This target is an O-methyltransferase domain-containing protein from Mesangiospermae, the large group that holds most flowering plants. Enzymes of this family move a methyl group onto an oxygen atom of another molecule. Everything here, structures and binding effects alike, is computed; nothing is measured.

Target: MSVHSKLVMKMILQIYKGFEGLKTVVDVGGGTGATINMIVEKHPLVKGINFDLPHVIKDAPTYLGVEHIEGDMFVGVPKGDSIFLKSVLHDWNDEHCLKVLKNCYNALPANGKMIILDSIIPVYPETNVSAKHVFGLDTTMMVHTSGGGQERTEKEFKDLSLGAGFADYKVICSTFGISVIEFYKKA

The binder is a 69-residue miniprotein with three helices, and it is the first baseline.

Starting binder: DDDDDDDDDEGGFGAAELFEELVAVMRSDDEGREARREEVEERIFDLPDAQFRRFLRLAAAYAAELARQ

Backbone model:
Amino acid sequence: MSVHSKLVMKMILQIYKGFEGLKTVVDVGGGTGATINMIVEKHPLVKGINFDLPHVIKDAPTYLGVEHIEGDMFVGVPKGDSIFLKSVLHDWNDEHCLKVLKNCYNALPANGKMIILDSIIPVYPETNVSAKHVFGLDTTMMVHTSGGGQERTEKEFKDLSLGAGFADYKVICSTFGISVIEFYKKA
Amino acid sequence: DDDDDDDDDEGGFGAAELFEELVAVMRSDDEGREARREEVEERIFDLPDAQFRRFLRLAAAYAAELARQ
Repeated sequence: MSVHSKLVMKMILQIYKGFEGLKTVVDVGGGTGATINMIVEKHPLVKGINFDLPHVIKDAPTYLGVEHIEGDMFVGVPKGDSIFLKSVLHDWNDEHCLKVLKNCYNALPANGKMIILDSIIPVYPETNVSAKHVFGLDTTMMVHTSGGGQERTEKEFKDLSLGAGFADYKVICSTFGISVIEFYKKA
Repeated sequence: DDDDDDDDDEGGFGAAELFEELVAVMRSDDEGREARREEVEERIFDLPDAQFRRFLRLAAAYAAELARQ
């Protein structure tokens, strides 16, 4: 995990309180588990589940309080009280995002939530471009941040949540150009 | 030297100095900007808890100022 990604995650863990009281958090597309490890270190009562493809999990280090599970997020994801997606949706078009989100919906209990970390582009005005530039999200550098996917507006995230069957969503906080978005299964 | 000595920073000024340095790096077009950004961010990551929270407040205030146009 890059220095920038670690810094942003440390910032999120200081200001975002939505991991408190959770029993199990599933990091879908969690790579080798560095992010879910940071979550469990901050919230030691949380059981972390790191979920990624077999070849990714093969190289994952052992972390106290973290279980690595291999699979394909387009087929299904492990059950948990909350499902965490960091920088996953921006790598994929809407069709693929809906597949992942529908699988996540099915893996959550009725009172469960998704926690999504991703960038939200402003629906203009131009002043928000400067904020993104200074804090590590340069709109002229979208290729560096997306790897072939796309940045989305808040409305586009809302539309994905509805398309996947979630009843509500909320943008909780933002720092360094990364927003924390929650999707709720229950109306 | 900056506003304070590097060897005596315990609870006041490390966050402010690193914040200003990060802003300066991000506004520059200098060759090596990304390497210097990474160095500065690593120092921010390693701040003591009180200073890290101060850095967060500075960053939030700056983002709010930029949003006002």

The site on the target combines a helix near the start of the chain (Val3, His4, Lys6, Leu7, Lys10, Met11, Gln14), a second helix (Ala131, Val134, Phe135) and a loop around Phe176. It is largely greasy, with lysines and a few polar groups at hand. The binder's helix 1 meets Phe135, Val134 and Phe176 through Phe19, Met26 and Leu22. Helix 2 lies along the first target helix, and helix 3 spans both areas. In each round, mutations are made together on the baseline, which changes only when a variant is predicted to bind better.

Does combining glutamate 38 to isoleucine, glutamate 41 to phenylalanine and phenylalanine 52 to tyrosine reduce binding to the target? In the binder, Glu38 touches target Val3, Glu41 hydrogen-bonds to His4 and also meets Leu7, and Phe52 covers Leu7, Lys10, Met11 and Gln14. Yes, the predicted reduction is large. The model finds no dependable placement for this variant, so its contacts can't show which mutation does the harm. The baseline stays.

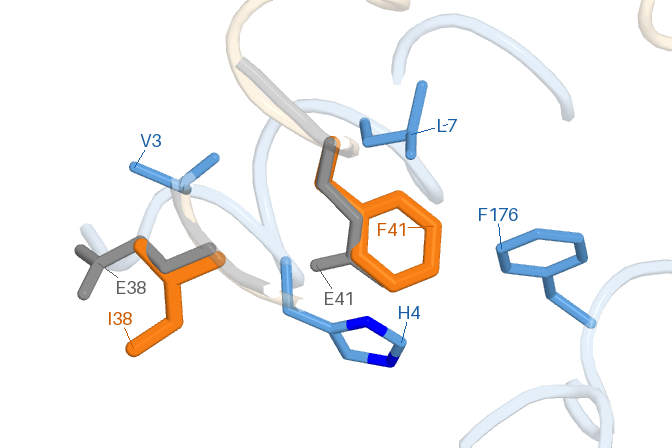
Glutamate 41 to phenylalanine and glutamate 38 to isoleucine, laid onto the earlier design's pose near target Val3, His4, Leu7 and Phe176, with the old side chains gray, the new ones orange and the target blue. Throughout, dashed lines are the polar contacts of just the one model drawn; the text goes by what most predictions agree on, which may be fewer bonds.

Should I expect glutamate 20 to arginine with glutamate 42 to glutamine to boost binding? Glu20 has no steady contact with the target, and Glu42 only grazes Val3. Yes, a boost is predicted. Arg20 still contacts nothing steadily, while Gln42 now rests against Val3. Perhaps an uncharged side chain sits more easily beside that greasy residue. Both mutations join the baseline.

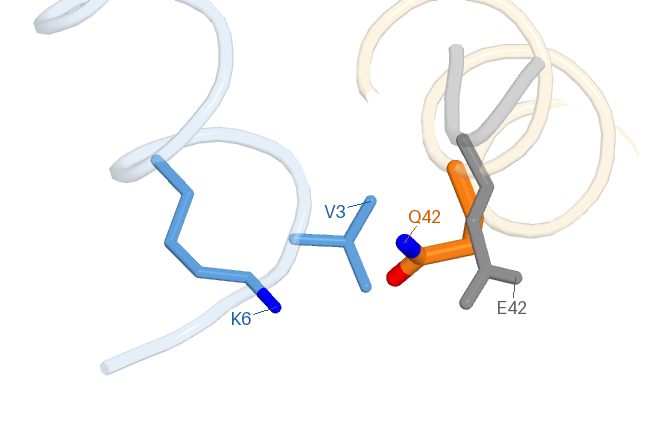
Glutamate 42 to glutamine, near target Val3 and Lys6.

Is binding impaired by glutamate 38 to threonine, phenylalanine 45 to leucine and glutamate 65 to alanine? Glu38 touches Val3. Phe45 covers Lys6, Leu7 and Lys10, and its backbone hydrogen-bonds to Lys10. Glu65 has no steady contact. Yes, it is predicted to be impaired. Yet Thr38 still meets Val3, and Leu45 keeps all its partners and adds Val3. The binder shifts on the target, but the listed contacts don't explain the loss. The baseline stays.

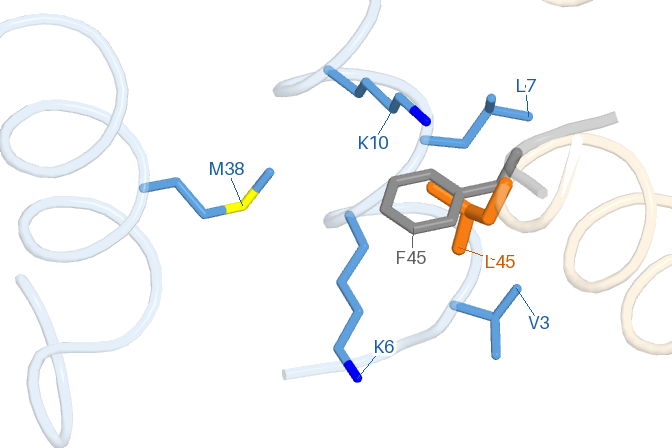
Phenylalanine 45 to leucine, near target Val3, Lys6, Leu7, Lys10 and Met38.

Is the variant with alanine 59 to phenylalanine, glutamate 65 to alanine and leucine 66 to valine a stronger binder than the baseline? Ala59 touches Phe135, Glu65 nothing steady, and Leu66 Ser130. Yes, it is predicted to be stronger. Phe59 reaches Met11, Phe135 and Phe176, though Val66 merely grazes Asn128, and Phe45 and Phe55 lose Leu7 and Phe176 respectively. A large aromatic ring probably fills this greasy area better than alanine's small methyl group, but the other two mutations may contribute. All three are carried forward.

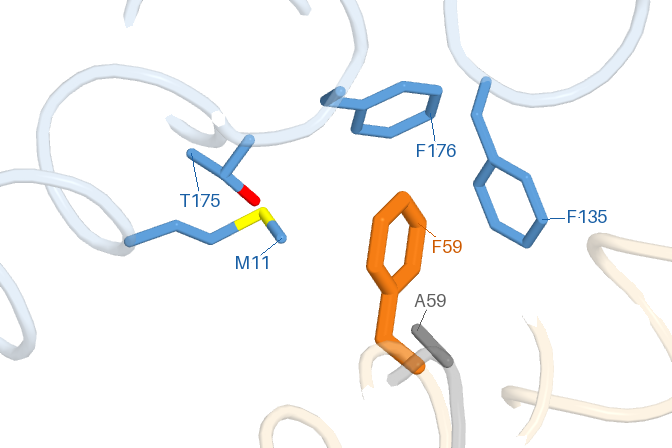
Alanine 59 to phenylalanine, near target Met11, Phe135, Thr175 and Phe176.

I need a binder at least as good as the baseline. Do leucine 22 to phenylalanine, methionine 26 to leucine and arginine 53 to leucine together clear that bar? Leu22 meets Phe176, while Met26 and Arg53 lightly touch Val134 and Gln14. No, the variant is predicted to fall short. Phe22 keeps Phe176, and Leu53 sits more firmly on Gln14. Phe59 loses Met11, which may cost something, but the contacts leave the cause open. The baseline stays.

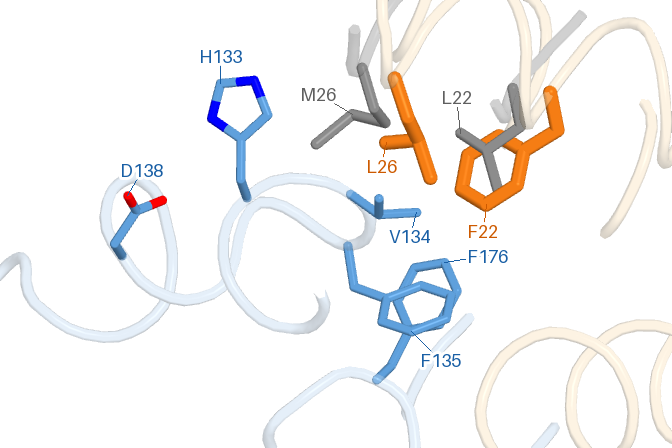
Methionine 26 to leucine and leucine 22 to phenylalanine, near target His133, Val134, Phe135, Asp138 and Phe176.

Does changing glutamate 34 to methionine, glutamate 41 to aspartate and phenylalanine 59 to proline reduce binding? Glu34 has no steady contact, Glu41 bonds to His4 and meets Leu7, and Phe59 covers Met11, Phe135 and Phe176. Yes, a reduction is predicted. Asp41 keeps only Leu7, Pro59 keeps only Phe176, and the binder shifts. Proline tends to disrupt helices and is smaller than phenylalanine, so it is a plausible contributor, though not an isolated one. The baseline stays.

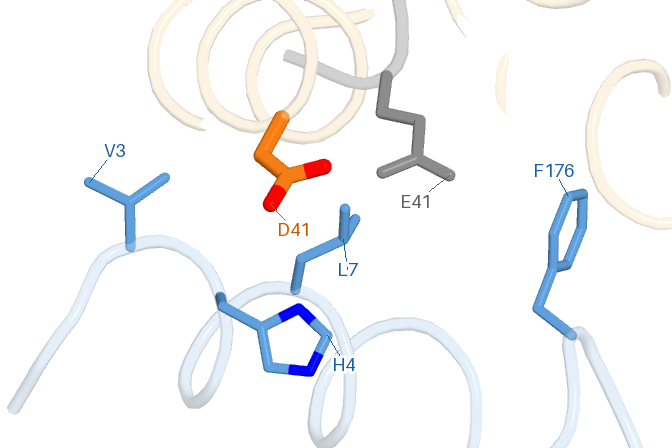
Glutamate 41 to aspartate, near target Val3, His4, Leu7 and Phe176.

Should I expect phenylalanine 45 to tyrosine with tyrosine 62 to isoleucine to boost binding? Phe45 now covers Lys6, Lys10 and Met38, with its backbone bonded to Lys10; Tyr62 has no steady contact. No, expect a steep decline, according to the prediction. This is surprising on contacts alone: Tyr45 keeps both lysines and gains Leu7, and Ile62 gains Phe135 and Leu137. Phe59's lost touch on Met11 seems too little to explain it. The baseline stays.

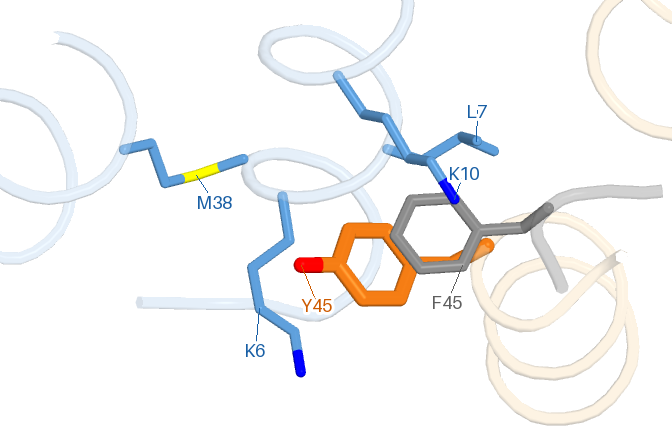
Phenylalanine 45 to tyrosine, near target Lys6, Leu7, Lys10 and Met38.

Is binding impaired by leucine 22 to phenylalanine, glutamate 34 to phenylalanine and glutamate 41 to phenylalanine? Leu22 meets Phe176, Glu34 nothing steady, and Glu41 both His4 and Leu7. No, it is predicted to be about the same. Phe41 gives up the hydrogen bond to His4 but holds His4 and Leu7 and adds Phe176, while Phe34 finds Met142. New greasy contact may offset the lost polar one. With no gain, the baseline stays.

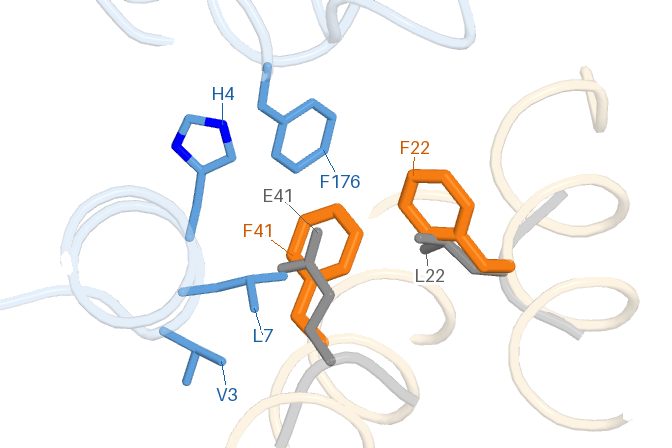
Glutamate 41 to phenylalanine and leucine 22 to phenylalanine, near target Val3, His4, Leu7 and Phe176.

Is the variant with glutamate 38 to glycine, leucine 47 to phenylalanine and glutamine 69 to asparagine a stronger binder than the baseline? Glu38 lightly touches Val3, Leu47 lightly touches Lys10, and Gln69 has no steady partner. No, it is predicted to be far weaker. The first two contacts stay equally light, and Asn69 just reaches Asn128. Glycine's flexibility may loosen helix 2, but the contacts don't prove it. The baseline stays.

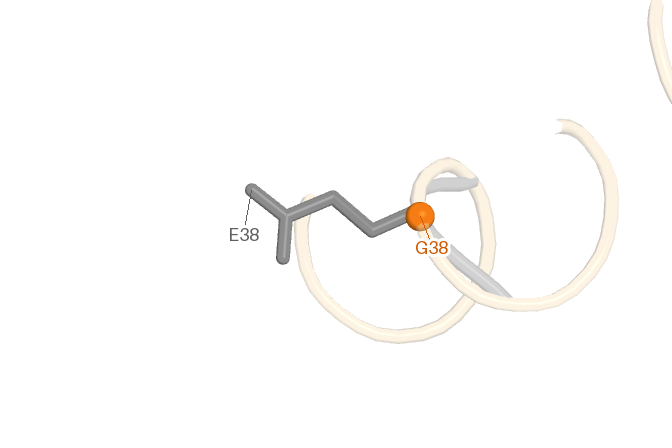
Glutamate 38 to glycine, with no target residue close enough to be drawn.

I need a binder at least as good as the baseline. Do phenylalanine 52 to leucine and phenylalanine 59 to leucine clear that bar? Phe52 covers Leu7, Lys10, Met11 and Gln14; Phe59 covers Met11, Phe135 and Phe176. Yes, the variant is predicted to match it. Leu52 loses only Leu7, and Leu59 only Met11. Leucine is smaller but still greasy, which probably preserves most of the fit. The baseline stays, with both phenylalanines.

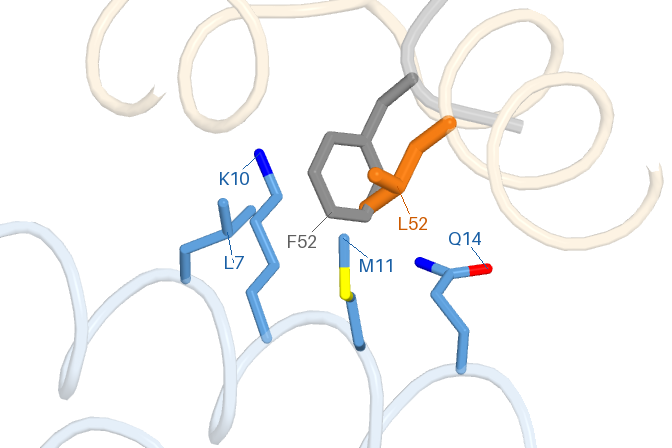
Phenylalanine 52 to leucine, near target Leu7, Lys10, Met11 and Gln14.

Does glutamate 41 to aspartate with phenylalanine 59 to arginine reduce binding? Glu41 bonds to His4 and meets Leu7, while Phe59 lies against Met11, Phe135 and Phe176. Yes, by a large margin, the prediction says. No trustworthy placement emerges, so no new contacts can be read. Arginine's charge is probably a poor match for those greasy neighbors, although Asp41 may share the blame. The baseline stays.

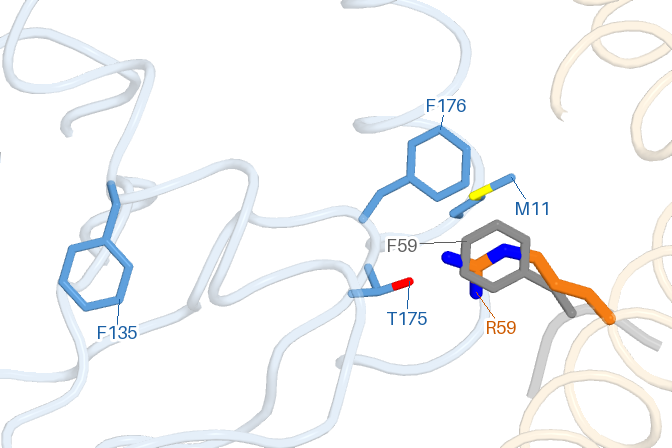
Phenylalanine 59 to arginine, near target Met11, Phe135, Thr175 and Phe176.

Should I expect arginine 27 to tryptophan, arginine 37 to glycine and phenylalanine 52 to methionine to boost binding? Arg27 has no steady contact, Arg37 hydrogen-bonds to His4, and Phe52 covers Leu7, Lys10, Met11 and Gln14. No, expect a sharp decline in predicted binding. The variant's placement is too uncertain to read. Glycine has no side chain to replace Arg37's bond, a possible part of the loss. The baseline stays.

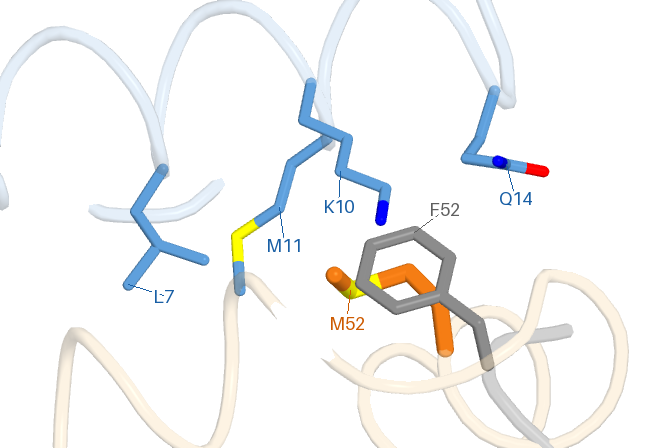
Phenylalanine 52 to methionine, near target Leu7, Lys10, Met11 and Gln14.

Is binding impaired by glutamate 38 to arginine, leucine 47 to valine and tyrosine 62 to phenylalanine? Glu38 and Leu47 brush Val3 and Lys10, and Tyr62 has no steady contact. Yes, it is predicted to be badly impaired. Arg38 and Val47 keep those light touches, and Phe62 grazes Phe135. Reversing the charge at 38, on the side facing a lysine-bearing helix, may hurt, but the contacts alone don't account for so large a drop. The baseline stays.

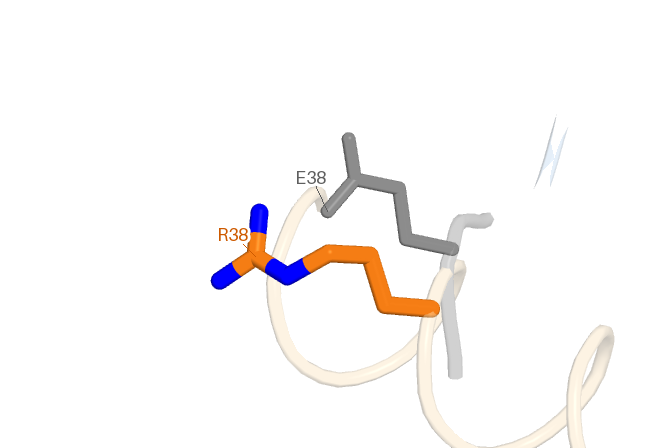
Glutamate 38 to arginine, with no target residue close enough to be drawn.

Is the variant with glutamate 41 to leucine, arginine 53 to histidine and glutamine 69 to aspartate a stronger binder than the baseline? Glu41 bonds to His4 and meets Leu7, Arg53 lightly touches Gln14, and Gln69 has no steady contact. No, it is predicted to be far weaker. Leu41 loses the bond but stays on His4 and Leu7, and His53 gains a bond to Gln14. The binder shifts, costing Leu22 its hold on Phe176 and Phe55 its hold on Met11. Those greasy losses may matter more than the His4 bond, which Phe41 also lacked without a predicted drop. The baseline stays.

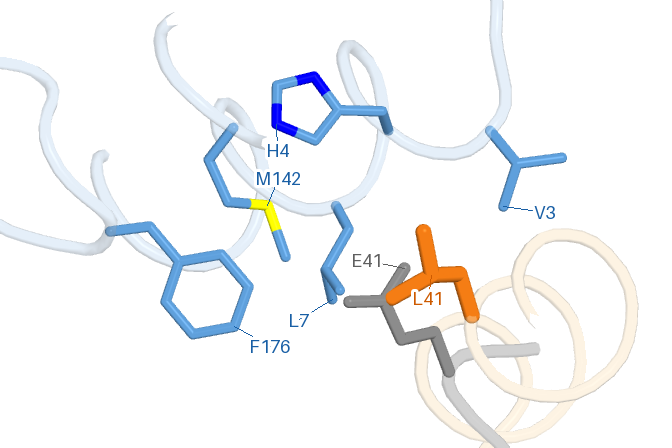
Glutamate 41 to leucine, near target Val3, His4, Leu7, Met142 and Phe176.

I need a binder at least as good as the baseline. Do phenylalanine 45 to leucine, arginine 53 to lysine and alanine 63 to glutamate clear that bar? Phe45 covers Lys6, Lys10 and Met38, with its backbone bonded to Lys10; Arg53 lightly touches Gln14, and Ala63 nothing steady. Yes, and the variant is predicted to surpass it. Leu45 keeps the backbone bond and meets Val3, Lys6, Leu7 and Lys10. Glu63 touches Phe135 and hydrogen-bonds to Thr175 and the backbone of Phe176. Those new polar links are a likely help, though the mutations aren't separated. All three enter the baseline.

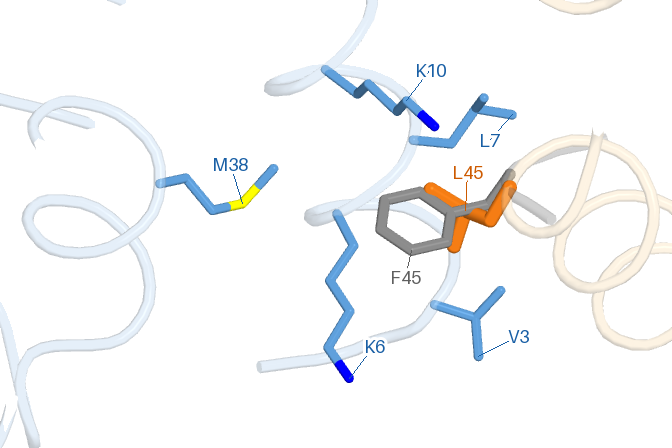
Phenylalanine 45 to leucine, near target Val3, Lys6, Leu7, Lys10 and Met38.

Does leucine 45 to valine, with alanine 61 to proline and valine 66 to alanine, reduce binding? Leu45 meets Val3, Lys6, Leu7 and Lys10, Ala61 nothing steady, and Val66 Ala131, Val134 and Phe135. Yes, a reduction is predicted. Val45 keeps its backbone bond but loses side-chain contact with Val3 and Lys10, and Ala66 keeps only Phe135. Smaller side chains probably leave less greasy contact, while proline may also disturb helix 3. The baseline stays.

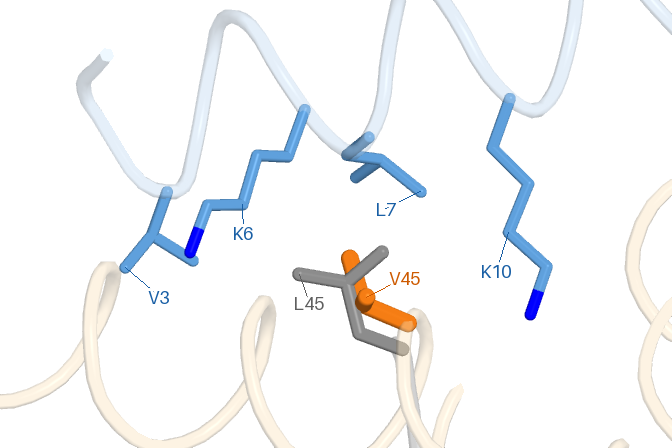
Leucine 45 to valine, near target Val3, Lys6, Leu7 and Lys10.

Should I expect phenylalanine 55 to tryptophan with tyrosine 62 to phenylalanine to boost binding? Phe55 rests on Met11, and Tyr62 on Val134. No, expect no real change in predicted binding. Trp55 keeps Met11 and adds Leu7, while Phe62 trades Val134 for Leu137. All these side chains are aromatic, which may be why the swap is roughly even. The baseline stays.

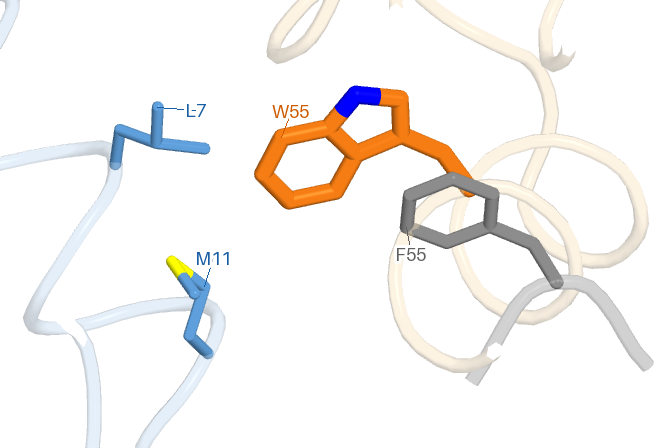
Phenylalanine 55 to tryptophan, near target Leu7 and Met11.

The best design overall is therefore the variant that introduced Leu45, Lys53 and Glu63, built on the earlier gains. It is predicted to bind far better than the starting binder.

Final binder: DDDDDDDDDEGGFGAAELFRELVAVMRSDDEGREARREEVEQRILDLPDAQFKRFLRLFAAYEAAVARQ

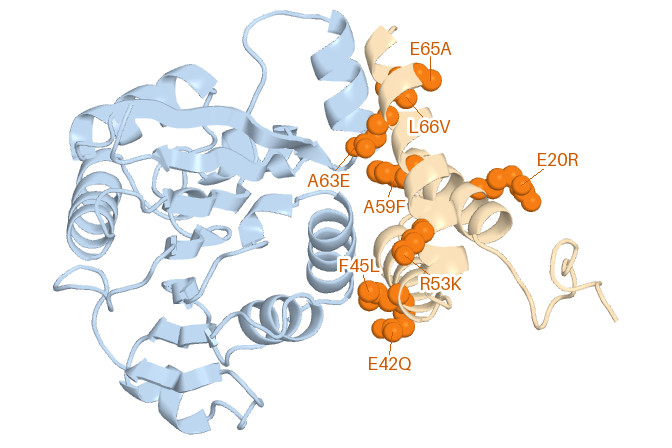
The whole final complex, with the target pale blue, the binder pale orange and the side chains that differ from the start shown as orange spheres.

What does this target want? The predictions favor greasy side chains along helix 3: phenylalanine at 52, 55 and 59, facing Met11 and its neighbors. Leucine at 52 and 59 together, or tryptophan at 55 alongside Phe62, also holds. Avoid arginine or proline at 59, and be wary of tyrosine or methionine at 52; all fell in mixed sets. Valine at 66 looks safer than alanine.

On helix 2, leucine at 45 suits the Val3-to-Lys10 stretch in the best design, though it also appeared in a losing set; tyrosine and valine there fared worse in company. Keep glutamate at 38, where every replacement sat in a losing group, and at 41, where only phenylalanine once held level. Leu22 and Met26 serve Phe176 and Val134, and Ile44 and Leu56 remain untested. Finally, glutamate at 63 offers polar links to Thr175 and Phe176 beside the greasy core. Since mutations came in groups, treat each preference as a lead to test singly.